The target was a phosphotransferase from Streptomyces, possibly a single domain of the enzyme. Its binding site was a mostly helical surface, with a hydrophobic middle and charged residues at the margins.

Target sequence: MRAVADHVPAPALIGYGHVPGHEATALVTADLGPLTLGSVMRSGRISDERALKDLAGLLGRLHRAPVRSWVPRRPLHEQVTSLGRRCPASSLDRIAPALAAIADAVHTAPVWCHGDLHGDNVVLAGPRVIRHLVDFTDAAAGPRESDVAQTLVMTDALSTLRARTVTDAYPLALDHHLVGAWVVFHTLRSWAHSSPGDDRALWARRLDDLSRRTPHLFRTRRPERTR

Starting minibinder, 87 residues: NERARRRLKKLKKMLKEKKRQYKEFRRKLAEEEEEMEEEVEDSNDEDAEKKLRKSREAYFFIAFHFIVAIRRLEREIEEIEEEMEEE

Folding the sequences together gives this model.
């Protein structure tokens, strides 16, 4: 007997919200969970380039939708303050220039940010393999650059080629300096939420790489001579 | 002009003072954080960990406001300097 593949139990997915014009009808593929863009990327059934373009297109559709009244607002000061639960103070100092750039930016109208978009939050369903955004737990009204940057960070699309694949396919105008500043912020956030061990080491390495590629977004701290 | 030069000098003095205040705040923060981290290590106490996290949230709030204030002063100085160069 075929696994029931047509629906995820509707109340949980509906409770996390729907992309305008795309009802969240998740495909449940056996007991292994839904088929996702992330799963087909990992299996090699879709190229990295195509998956990144799909993510950029989905962001564009979401960001052109009207911001619903129930979408929360999360000011930058609240986002920064909440990092204190997981980070030593020196981490904030390290990225102070990125925070200054975000705070100083002239903002376009806020958009409906997904807040956690990556391939495993895109469910593939139905015979035409329709893409459904799921898990709007972190959704908020905010700058488009923040959501684009979050997607770059969560898909490890930080190399020049992969980042350009996303930003070229994204249909709205972007302030690329601001995207870079949000990449720094979201990378620190990912480090703060990472598990000890290899995961923490990975995110630390990513922060260090960013500090070399975009040094203007980091506070310069050199070891002081002790004499 | 003379007003622009006077305002620039005042803003640079304010910026220097704000940076000094932020540096002193960070020094005190580092000392307090180190003390709280030692308490957490010594006690294995969940209440001590909660206290450290709450204290860090407060420190992040204050530090963020320093960062914003300093950036505003820098922006204002840059704008005046740009206007003076165009003349």
């Amino acid at each position: 007997m075929r696994a029931v593949a047509d629906h995820v139990p509707a109340p949980a997915l509906i409770g996390y919200g729907h992309v305008p014009g795309h009802e969240a009808t998740a495909l449940v593929t056996a007991d292994l969970g839904p088929l996702t863009l992330g799963s087909v990327m990992r299996s090699g059934r879709i190229s990295d380039e195509r998956a990144l373009k799909d993510l950029a297109g989905l962001l564009g559709r979401l960001h052109r939708a009207p911001v619903r009244s129930w979408v929360p607002r999360r000011p930058l000061h609240e986002q920064v303050t909440s990092l204190g639960r997981r980070c030593p103070a020196s981490s904030l100092d390290r990225i102070a220039p990125a925070l200054a750039a975000i705070a100083d930016a002239v903002h376009t109208a806020p958009v409906w940010c997904h807040g956690d978009l990556h391939g495993d939050n895109v469910v593939l369903a139905g015979p035409r393999v329709i893409r459904h955004l799921v898990d709007f737990t972190d959704a908020a009204a905010g700058p488009r650059e923040s959501d684009v940057a979050q997607t770059l960070v969560m898909t490890d699309a930080l190399s020049t080629l992969r980042a350009r694949t996303v930003t070229d396919a994204y249909p709205l105008a972007l302030d690329h300096h601001l995207v870079g500043a949000w990449v720094v912020f979201h990378t620190l956030r990912s480090w703060a939420h990472s598990s000890p061990g290899d995961d923490r080491a990975l995110w630390a390495r990513r922060l260090d790489d960013l500090s070399r590629r975009t040094p203007h977004l980091f506070r310069t701290r050199r070891p002081e001579r002790t004499r | 002009n003379e007003r622009a030069r006077r305002r620039l000098k005042k803003l640079k003095k304010m910026l220097k003072e704000k940076k000094r205040q932020y540096k002193e705040f960070r020094r005190k923060l580092a000392e307090e954080e180190e003390e709280m981290e030692e308490e957490v290590e010594d006690s294995n106490d969940e209440d001590a960990e909660k206290k450290l996290r709450k204290s860090r949230e407060a420190y992040f709030f204050i530090a963020f406001h320093f960062i914003v204030a300093i950036r505003r002063l820098e922006r204002e100085i840059e704008e005046i300097e740009e206007e003076m160069e165009e003349e």

The site ran from target Leu76 to Asp104, taking in a loop at Cys87 and Pro88, and also included Arg219. The binder's second helix made most of the contacts, while its first helix met target Pro88, Ala89 and Asp93. Each mutant was made from the best design so far, called the template, and compared with it. All structures and binding changes were computed, and none was measured in the laboratory.

## E33R

The E33R mutant was predicted to bind less avidly than the template. Glu33, on the binder's first helix, had rested against target Pro88 and hydrogen-bonded to the backbone of Ala89. Arginine only grazed Ala89, probably because it could not replace the carboxylate as a hydrogen-bond acceptor.

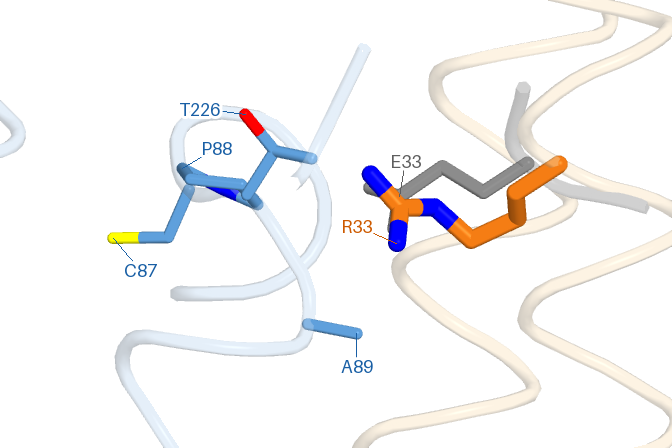
E33R beside target Pro88 and Ala89, with the old side chain in gray, the new one in orange and target residues in blue. Throughout, dashed lines are the polar contacts of just the one model drawn; some don't hold up in repeat predictions, and the text doesn't count them.

## N1S and F61S

Carrying N1S and F61S, the modelled complex appeared more stable than the template's, and both edits were kept. Binder position 1 made no lasting contact in either form. On the second helix, Phe61 had only brushed target Thr81, whereas serine hydrogen-bonded to target His77. That bond offered a plausible explanation, although neither edit was tested alone.

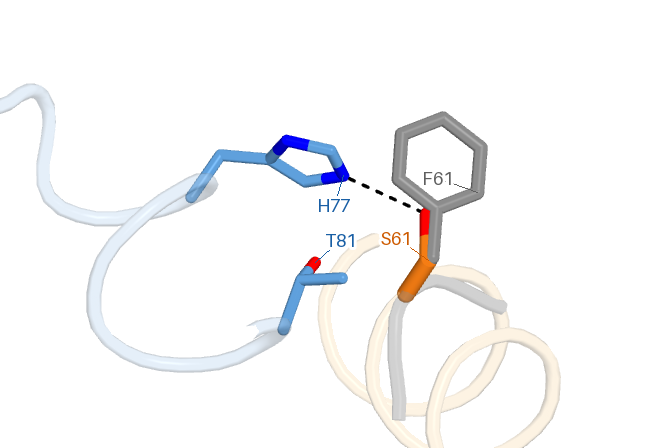
F61S with target His77 and Thr81.

## E37H

The predicted effect of E37H was to reduce binding sharply. Neither side chain at this first-helix position held a steady target contact, but nearby binder Glu33 lost its packing against target Pro88. This indirect change hardly explained so large a loss.

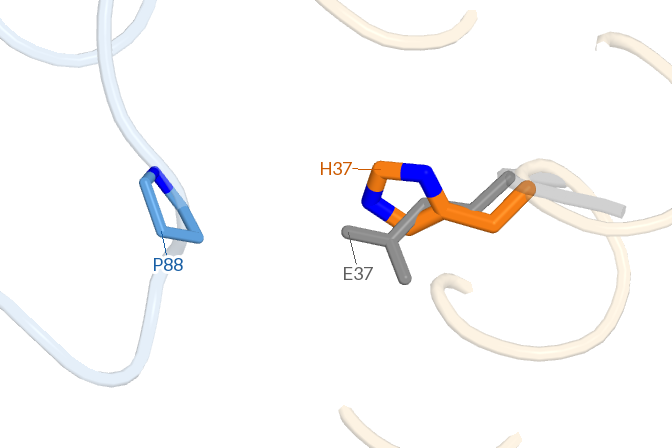
E37H with target Pro88.

## F64Y and R71A

The mutant with F64Y and R71A was expected to bind far less avidly than the template. On the second helix, tyrosine kept the contacts of Phe64 with target Leu76, His77 and Val80. Alanine lay against target Ala96, giving up the packing of Arg71 against Ala100 and its salt bridge to Asp104. The binder shifted, and its Glu33 let go of target Pro88 and Ala89. Either the missing charge or a hydroxyl in hydrophobic surroundings could have been responsible.

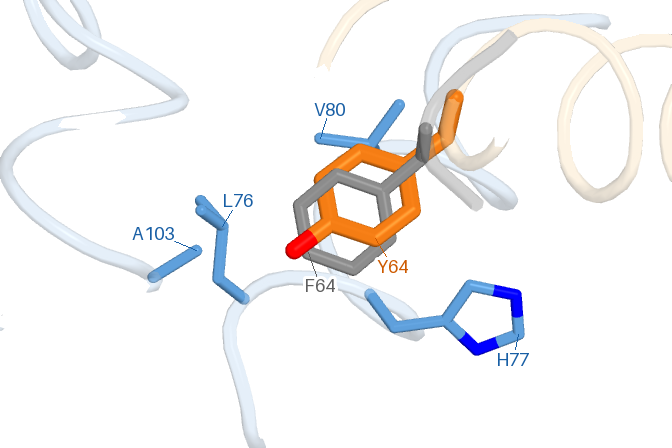
F64Y among target Leu76, His77, Val80 and Ala103.

## E32L

With E32L, the computed complex appeared much less stable than the template's. This first-helix position had no persistent target contact as glutamate or leucine, so the contacts left the result unexplained.

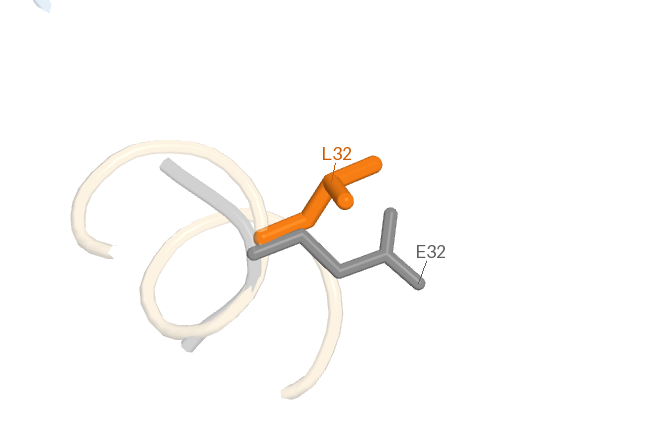
E32L, with no target residue near enough to be drawn.

## R71F and R75S

Together, R71F and R75S greatly reduced predicted binding. Both second-helix arginines had formed salt bridges with target Asp104. Phenylalanine instead settled against target Ala96, Pro97 and Ala100, while serine made no steady contact. The binder moved, detaching its Glu33 and bringing its Arg53 near the like charge of target Arg85. The new hydrophobic contacts apparently could not replace the charge pairing.

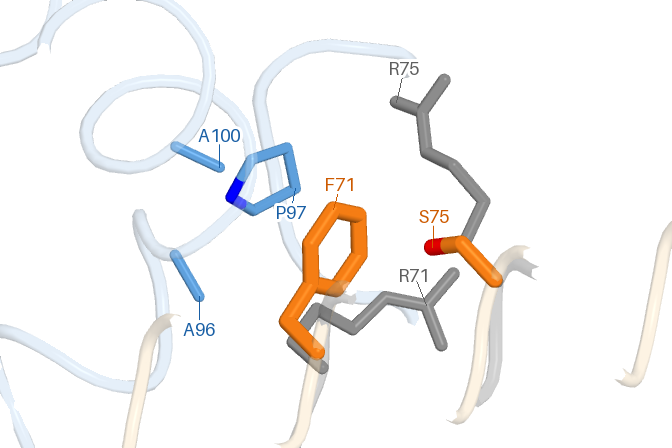
R71F and R75S near target Ala96, Pro97 and Ala100, with the old binder laid onto the new pose.

## H65D

The H65D mutant was predicted to bind more avidly than the template, and replaced it. His65, on the binder's second helix, had simply leaned against target His77, whereas aspartate hydrogen-bonded to it. A carboxylate is a good acceptor for an imidazole NH, which probably helped. Binder Ser61 also gained a backbone hydrogen bond to His77, and binder Ala63 met target Leu92.

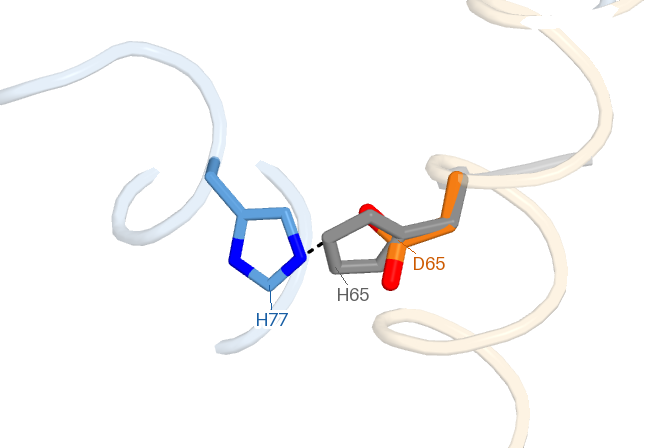
H65D with target His77.

## Y22W and I67L

Carrying Y22W and I67L, the modelled complex appeared far less stable than the template's. Tyr22, on the binder's first helix, had hydrogen-bonded to target Arg219, but tryptophan merely skimmed target Asp93. On the second helix, leucine retained the contacts of Ile67 with target Ala96 and Leu99 but missed Ala100. Binder Phe60 also lost target Pro88. The missing hydroxyl and the altered packing may both have contributed.

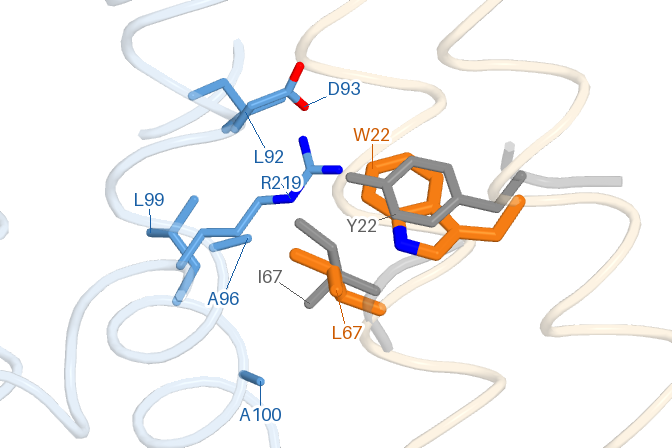
Y22W and I67L with target Asp93, Ala96, Leu99, Ala100 and Arg219.

## R56K

What R56K did, in the prediction, was weaken binding severely. Arg56, on the binder's second helix, had lain against target Gly84 and Pro88, and lysine kept only Gly84. Binder Tyr59 lost its contact with target Ala89 and its hydrogen bond to Asp93, and binder Ser61 lost its backbone bond to target His77. Since the charge was conserved, arginine's reach and flat guanidinium group seemed to matter.

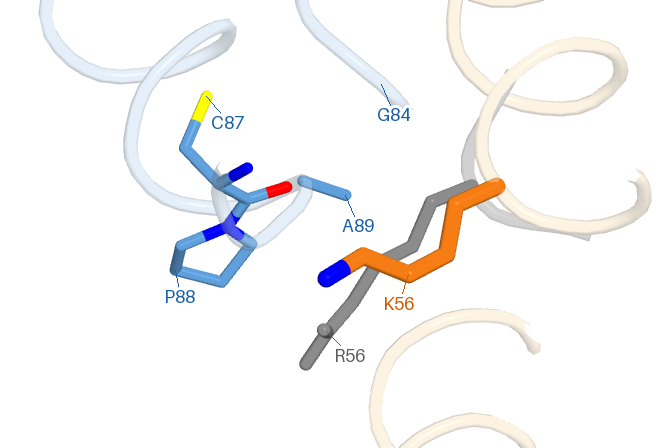
R56K beside target Gly84, Cys87, Pro88 and Ala89.

## F60W

The F60W mutant was expected to bind less avidly than the template. Phe60, on the binder's second helix, had nestled among target Val80, Leu83, Gly84, Cys87, Pro88 and Leu92. Tryptophan exchanged Pro88 for Ser91 and added a hydrogen bond to the Cys87 backbone. Despite that bond, the larger ring probably fitted this patch less well.

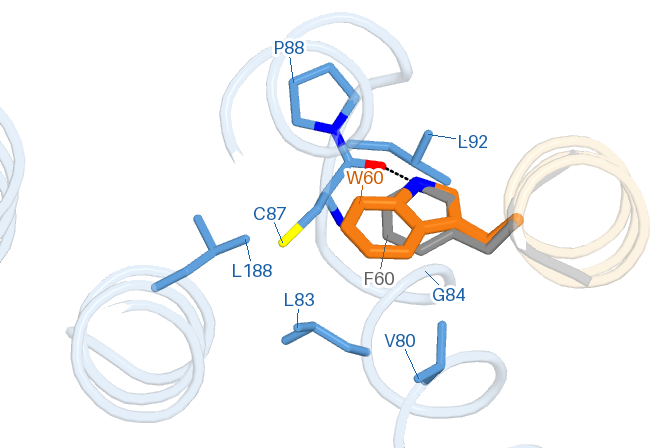
F60W among target Val80, Leu83, Cys87, Pro88 and Leu92.

## L29F

With L29F, the computed complex appeared more stable than the template's, and the edit was carried forward. Leu29, on the binder's first helix, had made no steady target contact, whereas phenylalanine reached target Ala89. Covering this small nonpolar side chain apparently outweighed the loss of binder Arg26's salt bridge to target Asp93 and binder Ala63's contact with target Leu92.

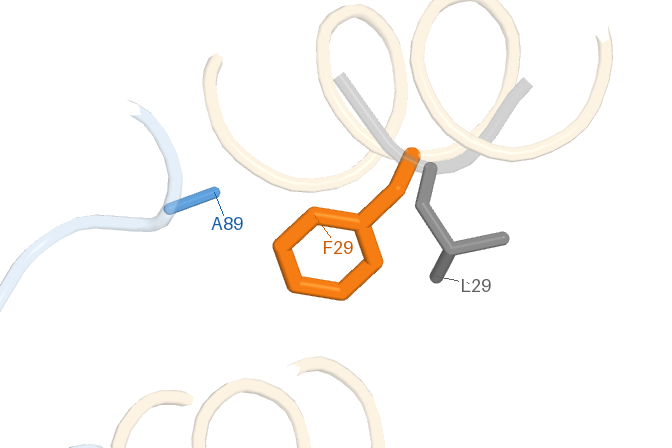
L29F with target Ala89.

## I67V

I67V left predicted binding essentially as it was, and the template kept isoleucine. The shorter valine held target Leu99 and Ala100 but lost Ala96, while binder Ala63 regained target Leu92. Valine shares isoleucine's β-branched shape, which may explain the tolerance.

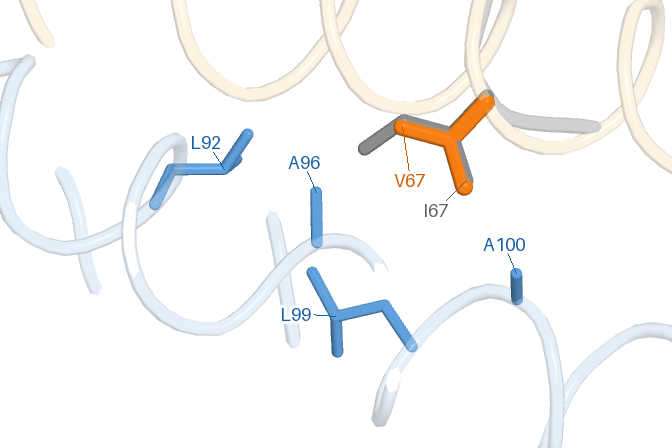
I67V with target Leu92, Ala96, Leu99 and Ala100.

## E57M and F60L

The mutant with E57M and F60L was predicted to bind less avidly than the template. On the second helix, methionine kept the contacts of Glu57 with target Gly84 and Arg85 and added Thr81, but forfeited the salt bridge to Arg85. Leucine reached only target Leu83 and Leu92 within the broad patch that binder Phe60 had covered. Either loss could have accounted for the decline.

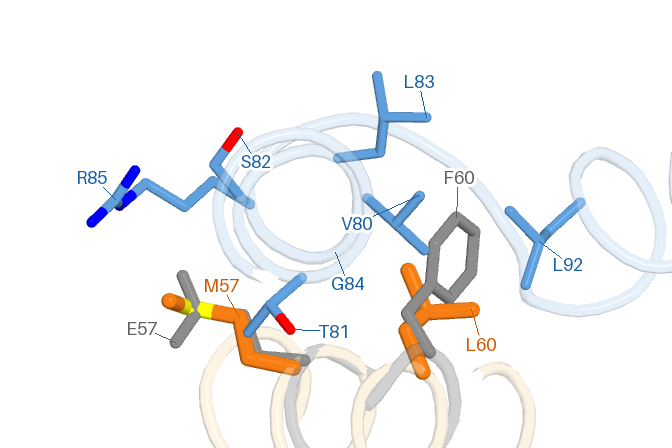
E57M and F60L with target Thr81, Leu83, Gly84, Arg85 and Leu92.

## Y59E

Carrying Y59E, the modelled complex appeared much less stable than the template's. Tyr59, on the binder's second helix, had touched target Ala89 and hydrogen-bonded to Asp93. Glutamate kept only Ala89, and binder Phe29 lost its own contact there. Placing an acid near Asp93 was probably unfavorable, even though binder Tyr22 and Arg26 formed new polar bonds to that residue.

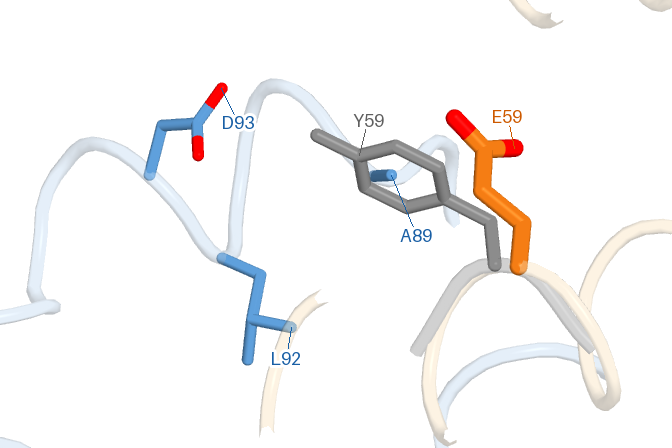
Y59E beside target Ala89, Leu92 and Asp93.

## R56S and R71M

The joint effect of R56S and R71M was a steep fall in predicted binding. Serine hydrogen-bonded to the target backbone at Gly84 and Cys87 but lacked arginine's packing against Gly84 and Pro88. Methionine lay along target Ala100, Ala103 and Asp104 without the salt bridge. The costs could not be separated, but agreed with earlier replacements of these arginines.

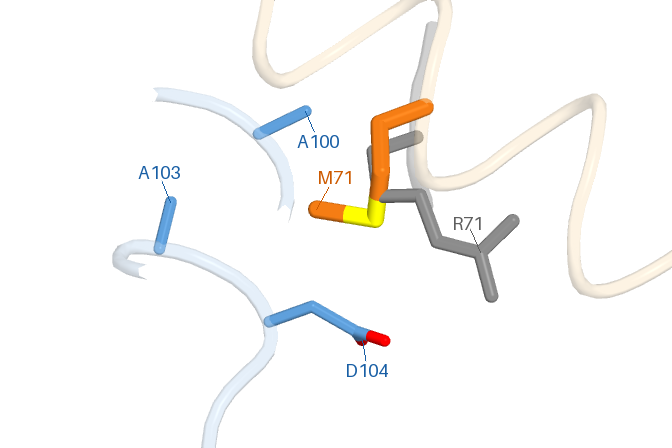
R71M with target Ala100, Ala103 and Asp104.

## R53F

The R53F mutant was expected to bind about as well as the template, and was not adopted. Arg53, on the binder's second helix, had rested against target Arg85, while phenylalanine made only glancing contact with Gly84 and Arg85. The original contact between like charges probably contributed little.

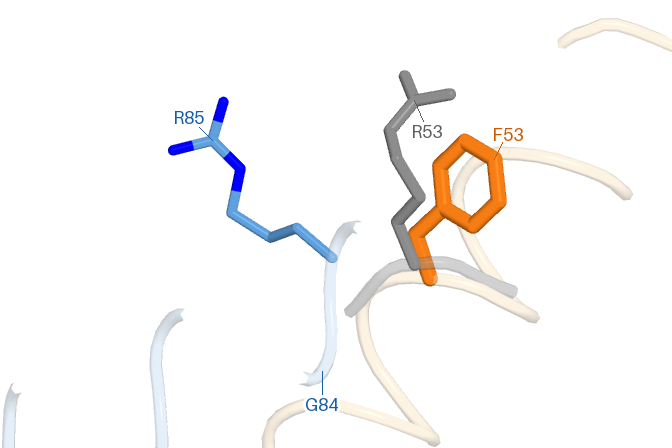
R53F near target Gly84 and Arg85.

## E39D

With E39D, the computed complex appeared about as stable as before, and the template was retained. The edit shortened a first-helix side chain without altering its charge, and neither form steadily engaged the target.

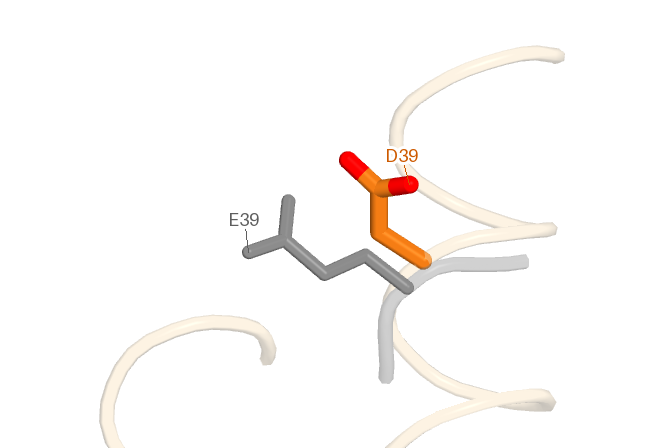
E39D, with no target residue close enough to show.

## The final design

The best design combined N1S, F61S, H65D and L29F. It was predicted to bind far better than the starting design, and its interface was modelled with confidence.

Final sequence: SERARRRLKKLKKMLKEKKRQYKEFRRKFAEEEEEMEEEVEDSNDEDAEKKLRKSREAYFSIAFDFIVAIRRLEREIEEIEEEMEEE

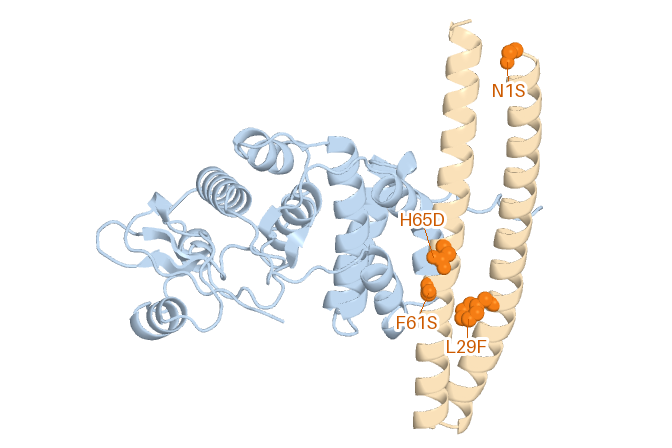
The whole final complex, with the target in pale blue, the binder in pale orange and side chains that differ from the start as orange spheres.

The predictions favored a hydrophobic center on the binder's second helix. Phe60 covered the patch around target Leu83 and Leu92, Phe64 lay by target Leu76 and Val80, and isoleucine or valine at binder position 67 met target Leu99 and Ala100. On the first helix, an aromatic ring at position 29 extended the packing to target Ala89.

Around this center, they favored matched polar partners: binder Ser61 and Asp65 for target His77, binder Glu57 for target Arg85, binder Tyr59 for target Asp93, binder Tyr22 for target Arg219, and binder Arg71 and Arg75 for target Asp104. Binder Glu33 and Arg56 held the region around target Pro88. The evidence for positions 22, 57, 61, 64, 71 and 75 came only from paired edits and was less certain.

The predictions argued against resizing binder Phe60, reversing the charge at 33, placing an acid at 59, or replacing the arginines at 56, 71 and 75, even with lysine in the case of 56. They also favored keeping binder Glu32 and Glu37, where the edits tried were costly despite the absence of steady target contact.